# Substitutions in an antibody Fv against a Rhizobium protein

The target is an arginyl tRNA synthetase N-terminal domain-containing protein from Rhizobium, possibly just one domain of it.

Target sequence: MSVKSAALAALASAYKLNGLEAAPSVVRSTKPEFGDLQCNDMMPLAKAAGKTARELAASVATAAHHDVFEDVSVAGPGFLNFRLSNETIAQRRQLCWEIPR

The site spans a strand and loop surface (target D71 to N81), flanked by target K31, F34 and Q38 and by a helix carrying target R54, A58 and T62.

Starting Fv: VH: EVKLVESGPELKKPGETVKISCKASGFTFTDGLINWVKQAPGKGLKWMGWIDTSTGKPTYADDFKGRFAFSLETSASTAYLQINNLKNEDTATYFCARNEYYGNEFEYWGQGTTLTVSS VL: DIVMTQAPATLSVTPGDRVSLSCRASQSIYRQLYWYQQKSHESPRLLLKYASTRESGIPSRFSGSGSGSDFTLTINSVEPEDVGMYYCQNAFSLPLTFGGGTKLEIK

Modelled complex:
């Protein structure tokens, strides 16, 4: 399972727990100091959820915490930042090694 | 060099209006949040809210919805705090503080503006 | 609102002492906890970000630990210039909230 797929799976679960009917998306973080991946979905979803984007982001972050990520955090008007666990980074490197040319 | 410079001390009477400025230099103004923080004399820090410098959209803590207004003058790289219908309890030092759009830390602070409201 | 509780309210210490300042959140804020120092008549200064990461230029005698709802700021060997107020801040959910502060003073 790729890092991106793991992030999307965690978000999909958190979206379901928060009553959100949208496909999650992630992008690479703009700077390493903010994390590895970023989710910008909360701002377009906030109106339907009846919350501010920052409130929705906090709710989703609480639900999205699991072993793939060392950390999930909320920033700005409602961004989610994700830091990968060392175990997840190591597993990805092992998969690259195990796919020789 | 990143700097936030606030306007000078204010002495006001109840019922008046004050407008405090926070001028930014040394960074791209429109890629962060300008926060306002109140510190009453001898008291701790209280977050009032922020203004998004890219959209101009303010967000207020509940206690600061009403008489308080955040605004921007982007061409002057300046954020403003306006307090209408001043009350004695508005006596405080007001700080502006900036964080990057995707971060959370208040890395840069203005020097504070002291407001005294007395009859 | 997330309530941030700091203890003790005042620490009176001798230079060279190792001291610890407690900060508790009323619910989990994960690691979105920030520490600020405020010296007399100055604006606050960022010390630690994300519970434990020192801001650039902050002396190594300052360290932070904790996650979830219990956090500690440690000053390994207090110096006279460390006198002032120390505030922790929730940055997980709005409103952003500060603790009541711990005053550090020299005996």
């Amino acid at each position: 399972m790729s890092v991106k797929s793991a992030a999307l799976a965690a978000l999909a679960s958190a979206y379901k727990l928060n009553g959100l009917e949208a496909a999650p998306s992630v992008v690479r973080s703009t700077k390493p100091e903010f994390g590895d991946l970023q989710c910008n979905d909360m701002m377009p979803l906030a109106k339907a959820a009846g919350k501010t984007a920052r409130e929705l982001a906090a709710s989703v972050a609480t639900a999205a915490h699991h072993d793939v990520f060392e950390d999930v955090s909320v920033a700005g008007p409602g961004f989610l930042n994700f830091r990968l666990s060392n175990e997840t980074i190591a597993q990805r490197r092992q998969l690259c090694w195990e796919i020789p040319r | 060099e990143v700097k936030l410079v606030e306007s000078g001390p204010e002495l006001k009477k109840p019922g008046e209006t004050v407008k405090i400025s926070c001028k930014a230099s040394g960074f791209t103004f429109t890629d962060g949040l300008i926060n306002w923080v109140k510190q009453a004399p001898g008291k701790g820090l209280k977050w009032m809210g922020w203004i998004d410098t890219s959209t101009g959209k303010p967000t207020y803590a509940d206690d600061f919805k009403g008489r308080f207004a955040f605004s921007l003058e982007t061409s002057a790289s300046t954020a403003y705090l306006q307090i209408n219908n001043l009350k004695n309890e508005d006596t405080a030092t007001y700080f502006c503080a900036r964080n990057e759009y995707y971060g959370n830390e208040f890395e840069y602070w203005g020097q504070g503006t002291t407001l005294t409201v007395s009859s | 609102d997330i309530v941030m509780t700091q203890a003790p309210a005042t620490l009176s210490v001798t230079p060279g002492d190792r001291v610890s300042l407690s900060c508790r959140a009323s619910q989990s804020i994960y690691r979105q906890l920030y520490w600020y120092q405020q010296k007399s008549h100055e604006s606050p200064r960022l010390l630690l970000k994300y519970a434990s990461t020192r801001e650039s230029g902050i002396p190594s005698r300052f360290s932070g630990s904790g996650s979830g709802s219990d956090f500690t700021l440690t000053i390994n060997s207090v110096e006279p210039e460390d006198v002032g107020m120390y505030y922790c801040q929730n940055a997980f959910s709005l409103p952003l909230t500060f603790g009541g502060g711990t005053k550090l003073e020299i005996k």

HC and LC mark the binder's heavy and light chains, each numbered sequentially. All structures and binding outcomes here are computed, not measured, and may be mistaken.

## Trial 1: HC Y101M + LC Y30F

The pair gives a predicted gain. HC M101 covers target P77 and F79 as the tyrosine did, while LC F30 keeps target H65 and adds T62. Elsewhere, HC L33 loosens from target G76 and LC Y50 loses target R83. Better packing on the helix may outweigh these losses, though neither substitution is isolated. Both carry forward.

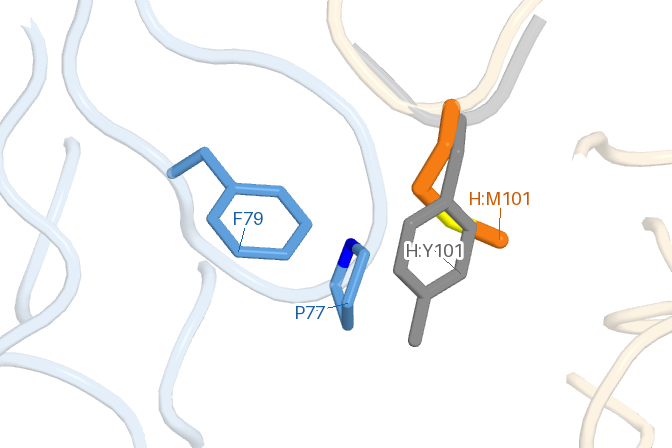
HC Y101M beside target P77 and F79, with the old side chain gray, the new one orange and target residues blue. Dashes in these pictures mark polar contacts in a single prediction; the text goes by what most predictions agree on, which may be fewer bonds.

## Trial 2: HC G103A + LC L94K

Computed binding falls sharply, and the pair is dropped. HC G103 grazed target F34, A75 and G76, and LC L94 lay against target R54; the variant cannot be placed reliably. Lysine may repel that arginine, or the added methyl may disturb CDR-H3.

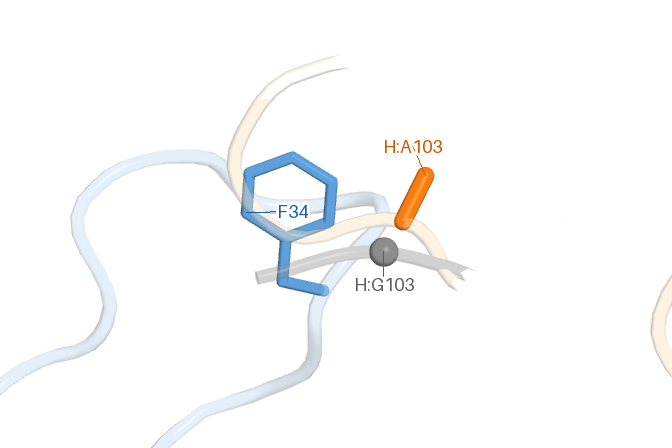
HC G103A near target F34, overlaid on the earlier pose.

## Trial 3: HC W50T + HC Y102Q

This variant ranks far lower than the best design so far. HC W50 rested on target G76, and HC Y102 on target T30, F34, Q38 and F79. No dependable complex emerges, perhaps because smaller polar side chains cannot replace that aromatic surface.

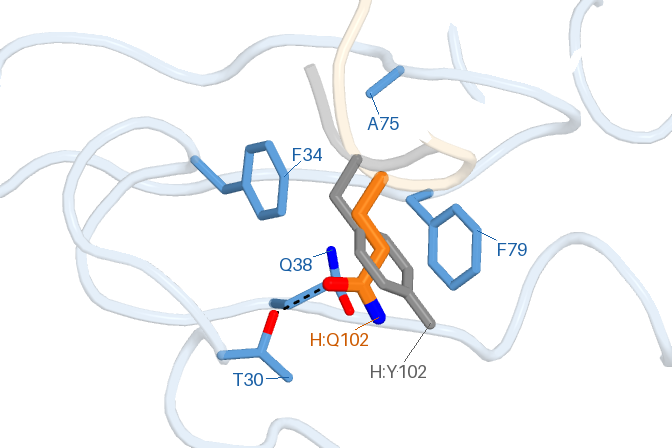
HC Y102Q with target T30, F34, Q38 and F79.

## Trial 4: HC W50R

Alone, this substitution brings a large predicted loss and leaves the binding geometry uncertain. Target G76 has no side chain, so its backbone can lie close against a flat ring. Flexible, charged arginine is probably a poor replacement, and HC W50 stays.

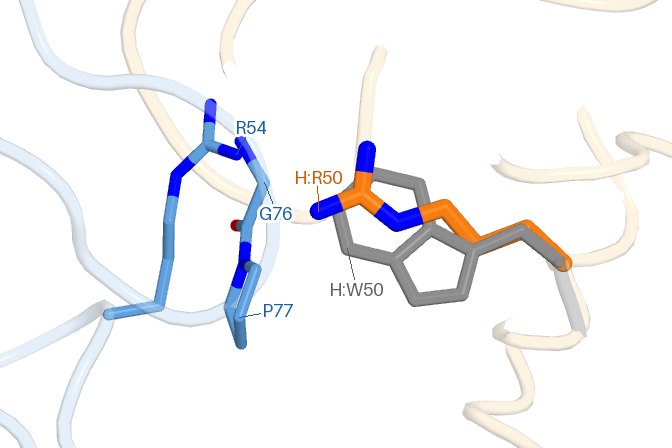
HC W50R superimposed on the earlier pose, near target R54, G76 and P77.

## Trial 5: HC G103P + LC R31S + LC Y50W + LC L96G

The set ranks far lower and is discarded. LC R31 lay against target D71, while the other replaced residues only skimmed the target. Proline restricts a backbone and glycine loosens it, so loop shapes may change, but no trustworthy structure is available to show the cause.

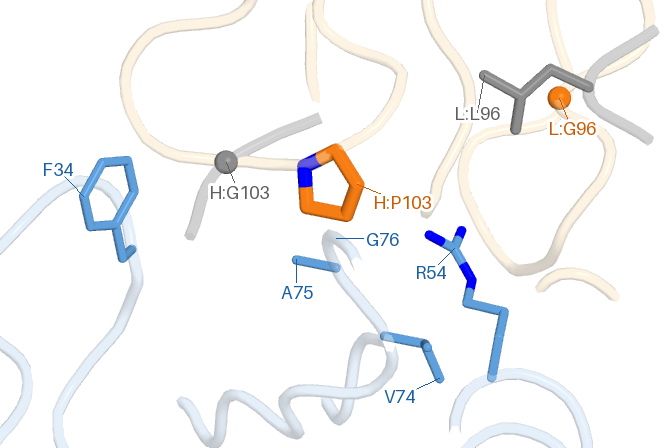
HC G103P + LC L96G on the earlier pose, with target F34, R54 and V74 to G76.

## Trial 6: LC F30L + LC L94I

Computed binding goes down, so neither is kept. LC L30 touches target A61 instead of T62 and H65, and LC I94 loses the leucine's contact with target R54. Both remain hydrophobic, which suggests that shape and reach matter along this helix.

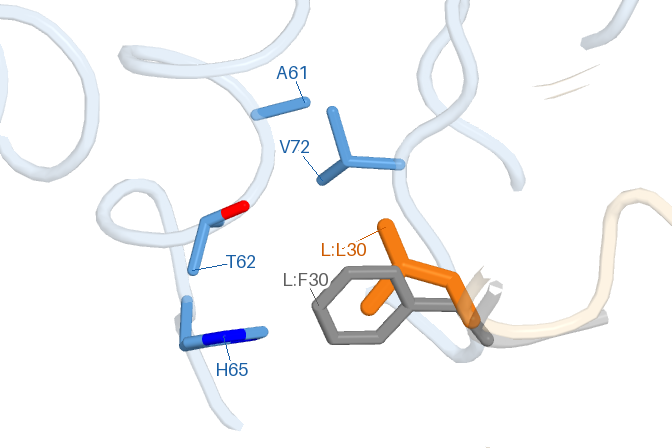
LC F30L among target A61, T62, H65 and V72.

## Trial 7: HC Y102R + HC N104D

This pair ranks higher and becomes the best design so far. HC R102 retains packing on target F34, Q38 and F79 and the backbone hydrogen bond to N81, and adds hydrogen bonds to target Q38 and N40. HC D104 trades a hydrogen bond to the target V74 backbone for one to G76, and forms a salt bridge with target R54. Either set of polar contacts could contribute.

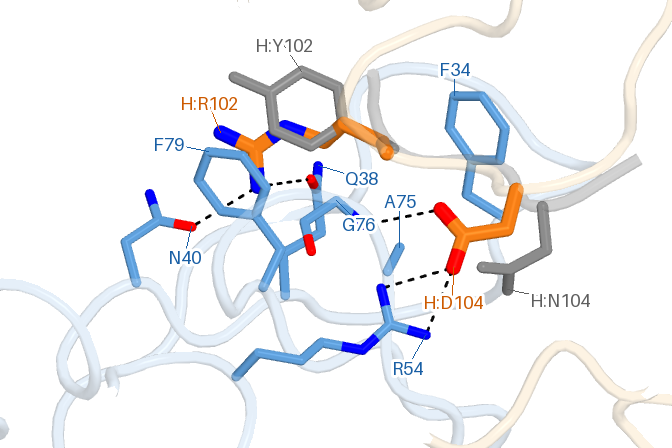
HC Y102R + HC N104D with target F34, Q38, N40, R54 and G76.

## Trial 8: HC R102Y + LC R31L

The result is a predicted loss, and both arginines stay. HC Y102 regains target T30 but gives up the hydrogen bonds to target Q38 and N40. LC L31 still meets target D71, now without a complementary charge. Either change may be responsible.

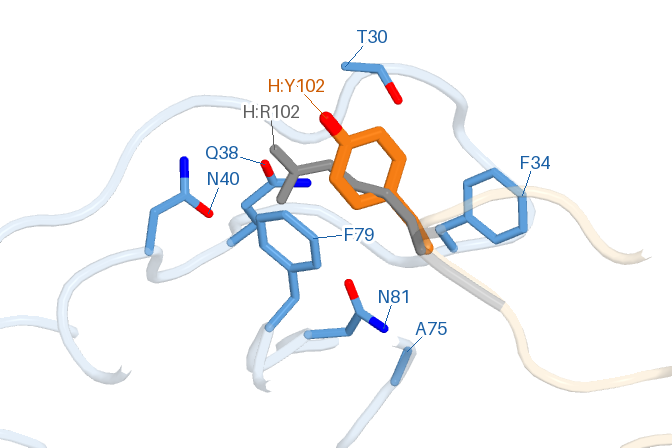
HC R102Y beside target T30, F34, Q38, N40 and F79.

## Trial 9: HC L33F + HC N99Q + HC M101Y + HC R102Y

Computed binding drops steeply, and none is adopted. HC F33 reaches target G76 and P77, and HC Q99 brushes target R54. However, the tyrosines lack the hydrogen bonds that HC M101 and R102 made, and HC D104 loses target R54, A75 and G76. The combined bulk may displace CDR-H3.

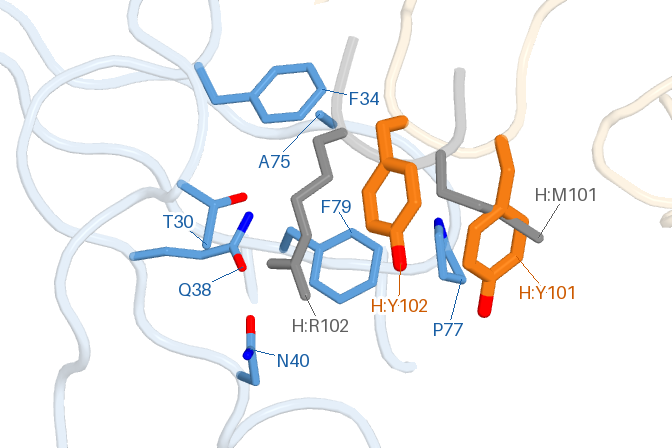
HC R102Y + HC M101Y with target F34, Q38, P77 and F79.

## Trial 10: LC F92I

This single substitution ranks far lower and is set aside. LC F92 lay across target A58 and V74, its backbone hydrogen bonded to target R54. Isoleucine hardly reaches any of them. The ring appears to bridge helix and strand in a way that a shorter, branched side chain cannot.

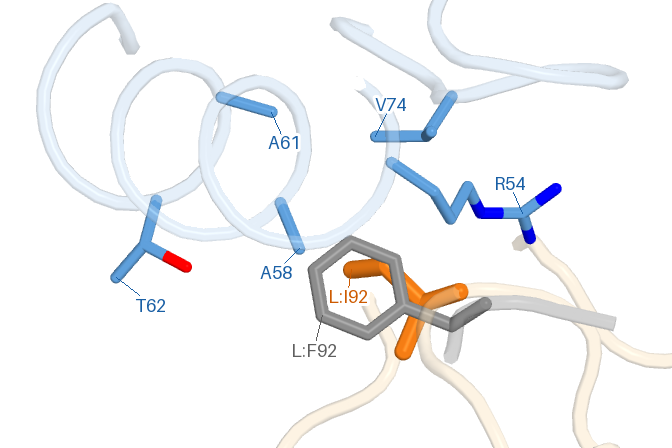
LC F92I facing target R54, A58 and V74.

## Trial 11: LC Y50M

Computed binding goes up, and the methionine carries forward. LC Y50 made only glancing contact with target E33 and S73, whereas LC M50 settles against S73. A flexible side chain may fit this edge of the site more easily.

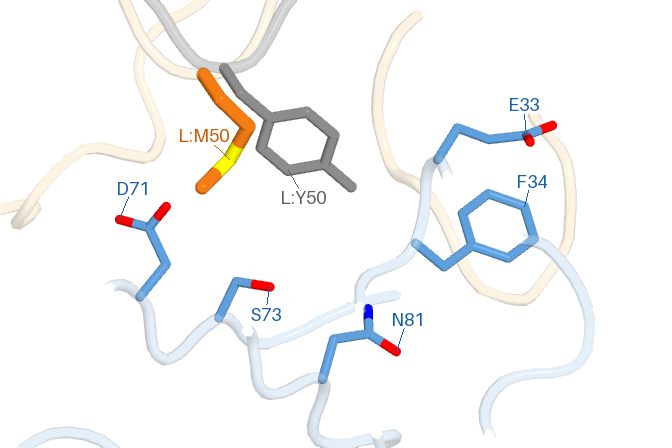
LC Y50M near target E33, D71 and S73.

## Trial 12: HC D104N + LC Q32N

The ranking is about level, so the best design so far stands. HC N104 loses the salt bridge to target R54 but bonds to the target V74 backbone. LC N32 bonds to the backbone of target V72 instead of V74. Such rearrangements may compensate, and the salt bridge seems dispensable in this combination.

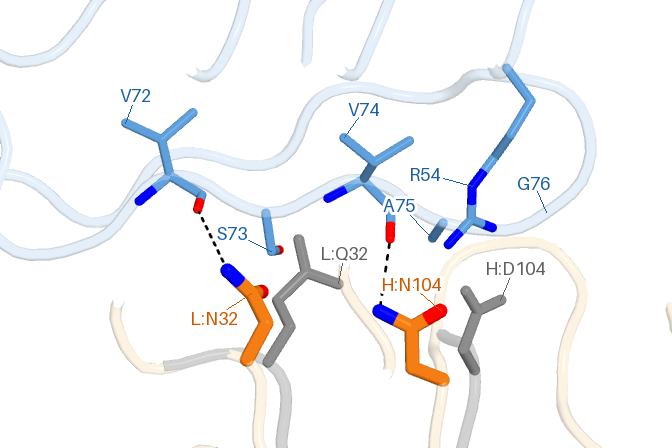
HC D104N + LC Q32N with target R54 and V72 to G76.

## Trial 13: LC F30L + LC F92D

A large predicted loss follows, with no reliable placement of the Fv. The pair removes the rings lying on target T62 and H65 and on A58 and V74. Burying aspartate beside the latter, nonpolar residues is probably costly. Both phenylalanines stay.

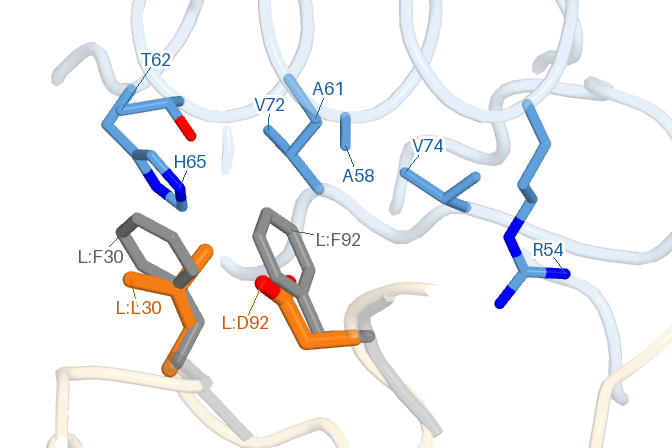
LC F92D + LC F30L overlaid on the earlier pose, with target A58, T62, H65 and V74.

## Trial 14: HC E100D + LC L96Q

Computed binding is essentially unchanged, and the pair is not kept. HC D100 preserves the salt bridge to target K31 and the contact with F34, so either acid seems to serve. LC Q96, like the leucine, only grazes target R54.

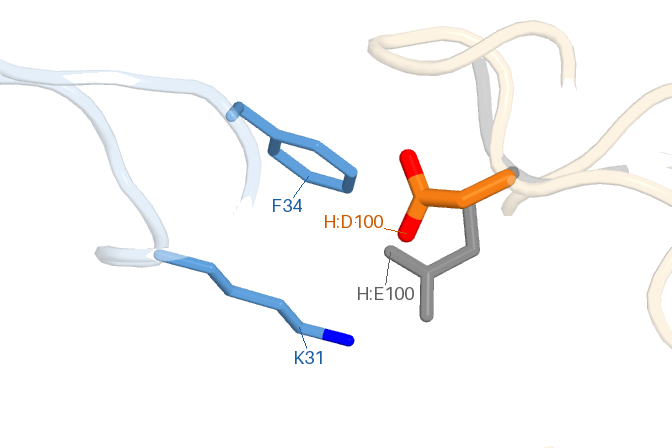
HC E100D beside target K31 and F34.

## Trial 15: HC G103P + LC F92W

The variant ranks far lower and is dropped. Its position on the target is unresolved. Tryptophan may be too large for the space at target A58 and V74, or proline may distort CDR-H3 near target F34.

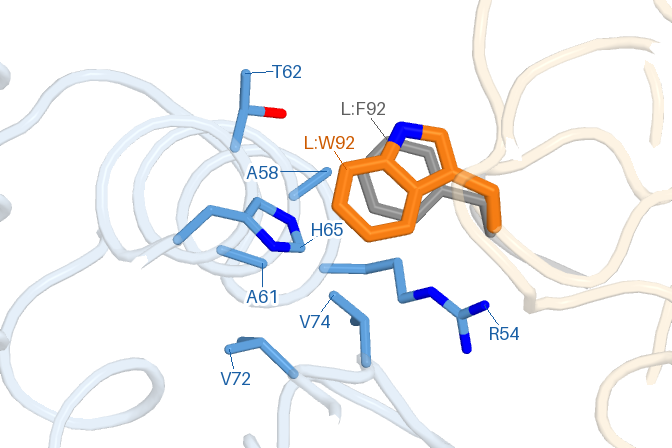
LC F92W placed on the earlier pose, near target R54, A58 and V74.

## Trial 16: HC L33W + LC R31Y

These substitutions produce a large predicted loss and are discarded. HC W33 extends from target G76 onto P77, while HC M101 loses P77. LC Y31 gives up the salt bridge that the arginine makes with target D71 in the best design so far. Crowding, lost charge pairing or both could explain it.

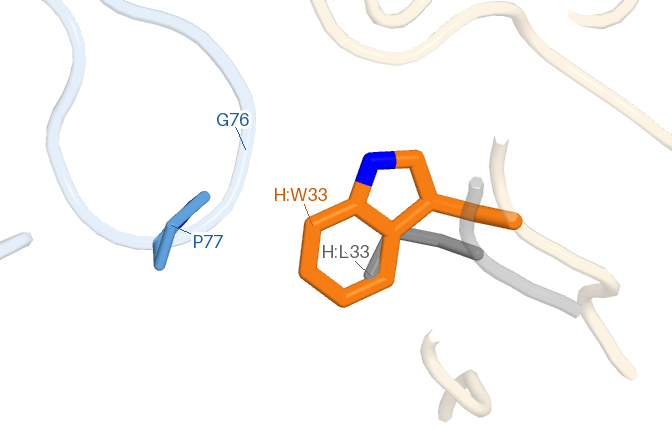
HC L33W against target G76 and P77.

## Trial 17: HC R102L + HC G103N + LC S93R + LC L96F

The combination ranks higher and is kept. HC L102 loses the hydrogen bond to target Q38 but retains packing on F34, Q38 and F79 and the backbone bond to N81. Marginal positions now make firm contact: HC N103 with target F34, LC R93 with target A58, and LC F96 with target R54. Broader packing plausibly accounts for the predicted gain, though no substitution can be credited alone.

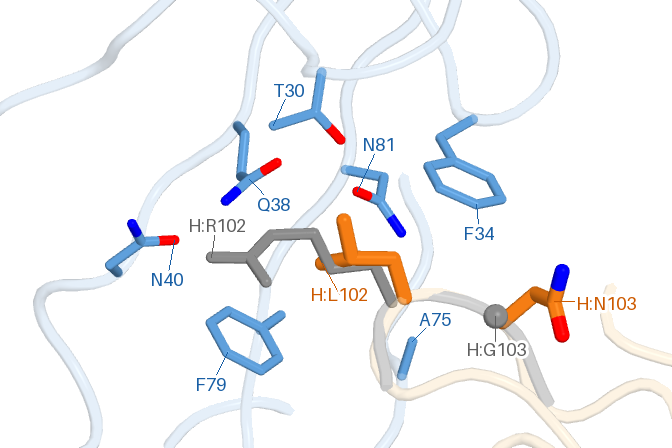
HC R102L + HC G103N with target F34, Q38, F79 and N81.

## The final design

Trial 17 gives the best design overall, which ranks far higher than the start and has a confidently predicted interface. It carries HC Y101M + Y102L + G103N + N104D and LC Y30F + Y50M + S93R + L96F.

Final Fv: VH: EVKLVESGPELKKPGETVKISCKASGFTFTDGLINWVKQAPGKGLKWMGWIDTSTGKPTYADDFKGRFAFSLETSASTAYLQINNLKNEDTATYFCARNEMLNDEFEYWGQGTTLTVSS VL: DIVMTQAPATLSVTPGDRVSLSCRASQSIFRQLYWYQQKSHESPRLLLKMASTRESGIPSRFSGSGSGSDFTLTINSVEPEDVGMYYCQNAFRLPFTFGGGTKLEIK

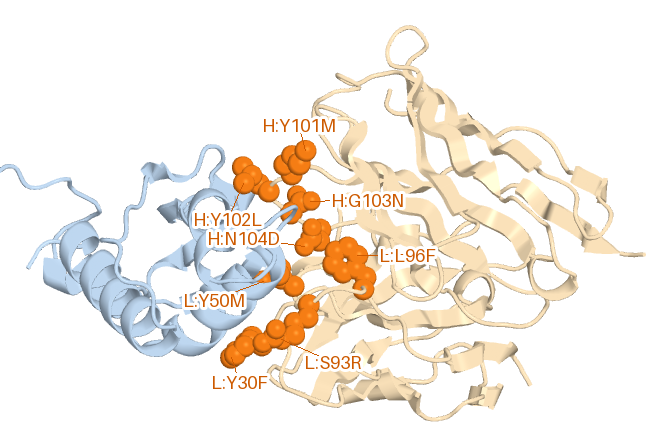
The final complex, with the target pale blue, the binder pale orange and side chains that differ from the start as orange spheres.

## What the target wants from a binder

The predictions favor aromatic rings at HC W50, over target G76, and LC F92, across target A58 and V74; single substitutions support both. Along the target helix they also favor LC F30 and L94, with LC R93 and F96 supported as part of a group. Methionine is preferred to tyrosine at LC 50.

In CDR-H3, the favored pattern is an acid at HC 100 facing target K31, methionine at HC 101 over target P77 and F79, and leucine or arginine at HC 102 against target F34, Q38 and F79. HC 103 accepts asparagine as well as glycine. HC 104 and LC 32 suit polar side chains that hydrogen bond to the target backbone.

The predictions argue most directly against arginine at HC 50 and isoleucine at LC 92. Large aromatics at HC 33, alanine or proline at HC 103, leucine at LC 30 and replacement of LC R31 or L94 also accompany predicted losses, although each is tested only in combination.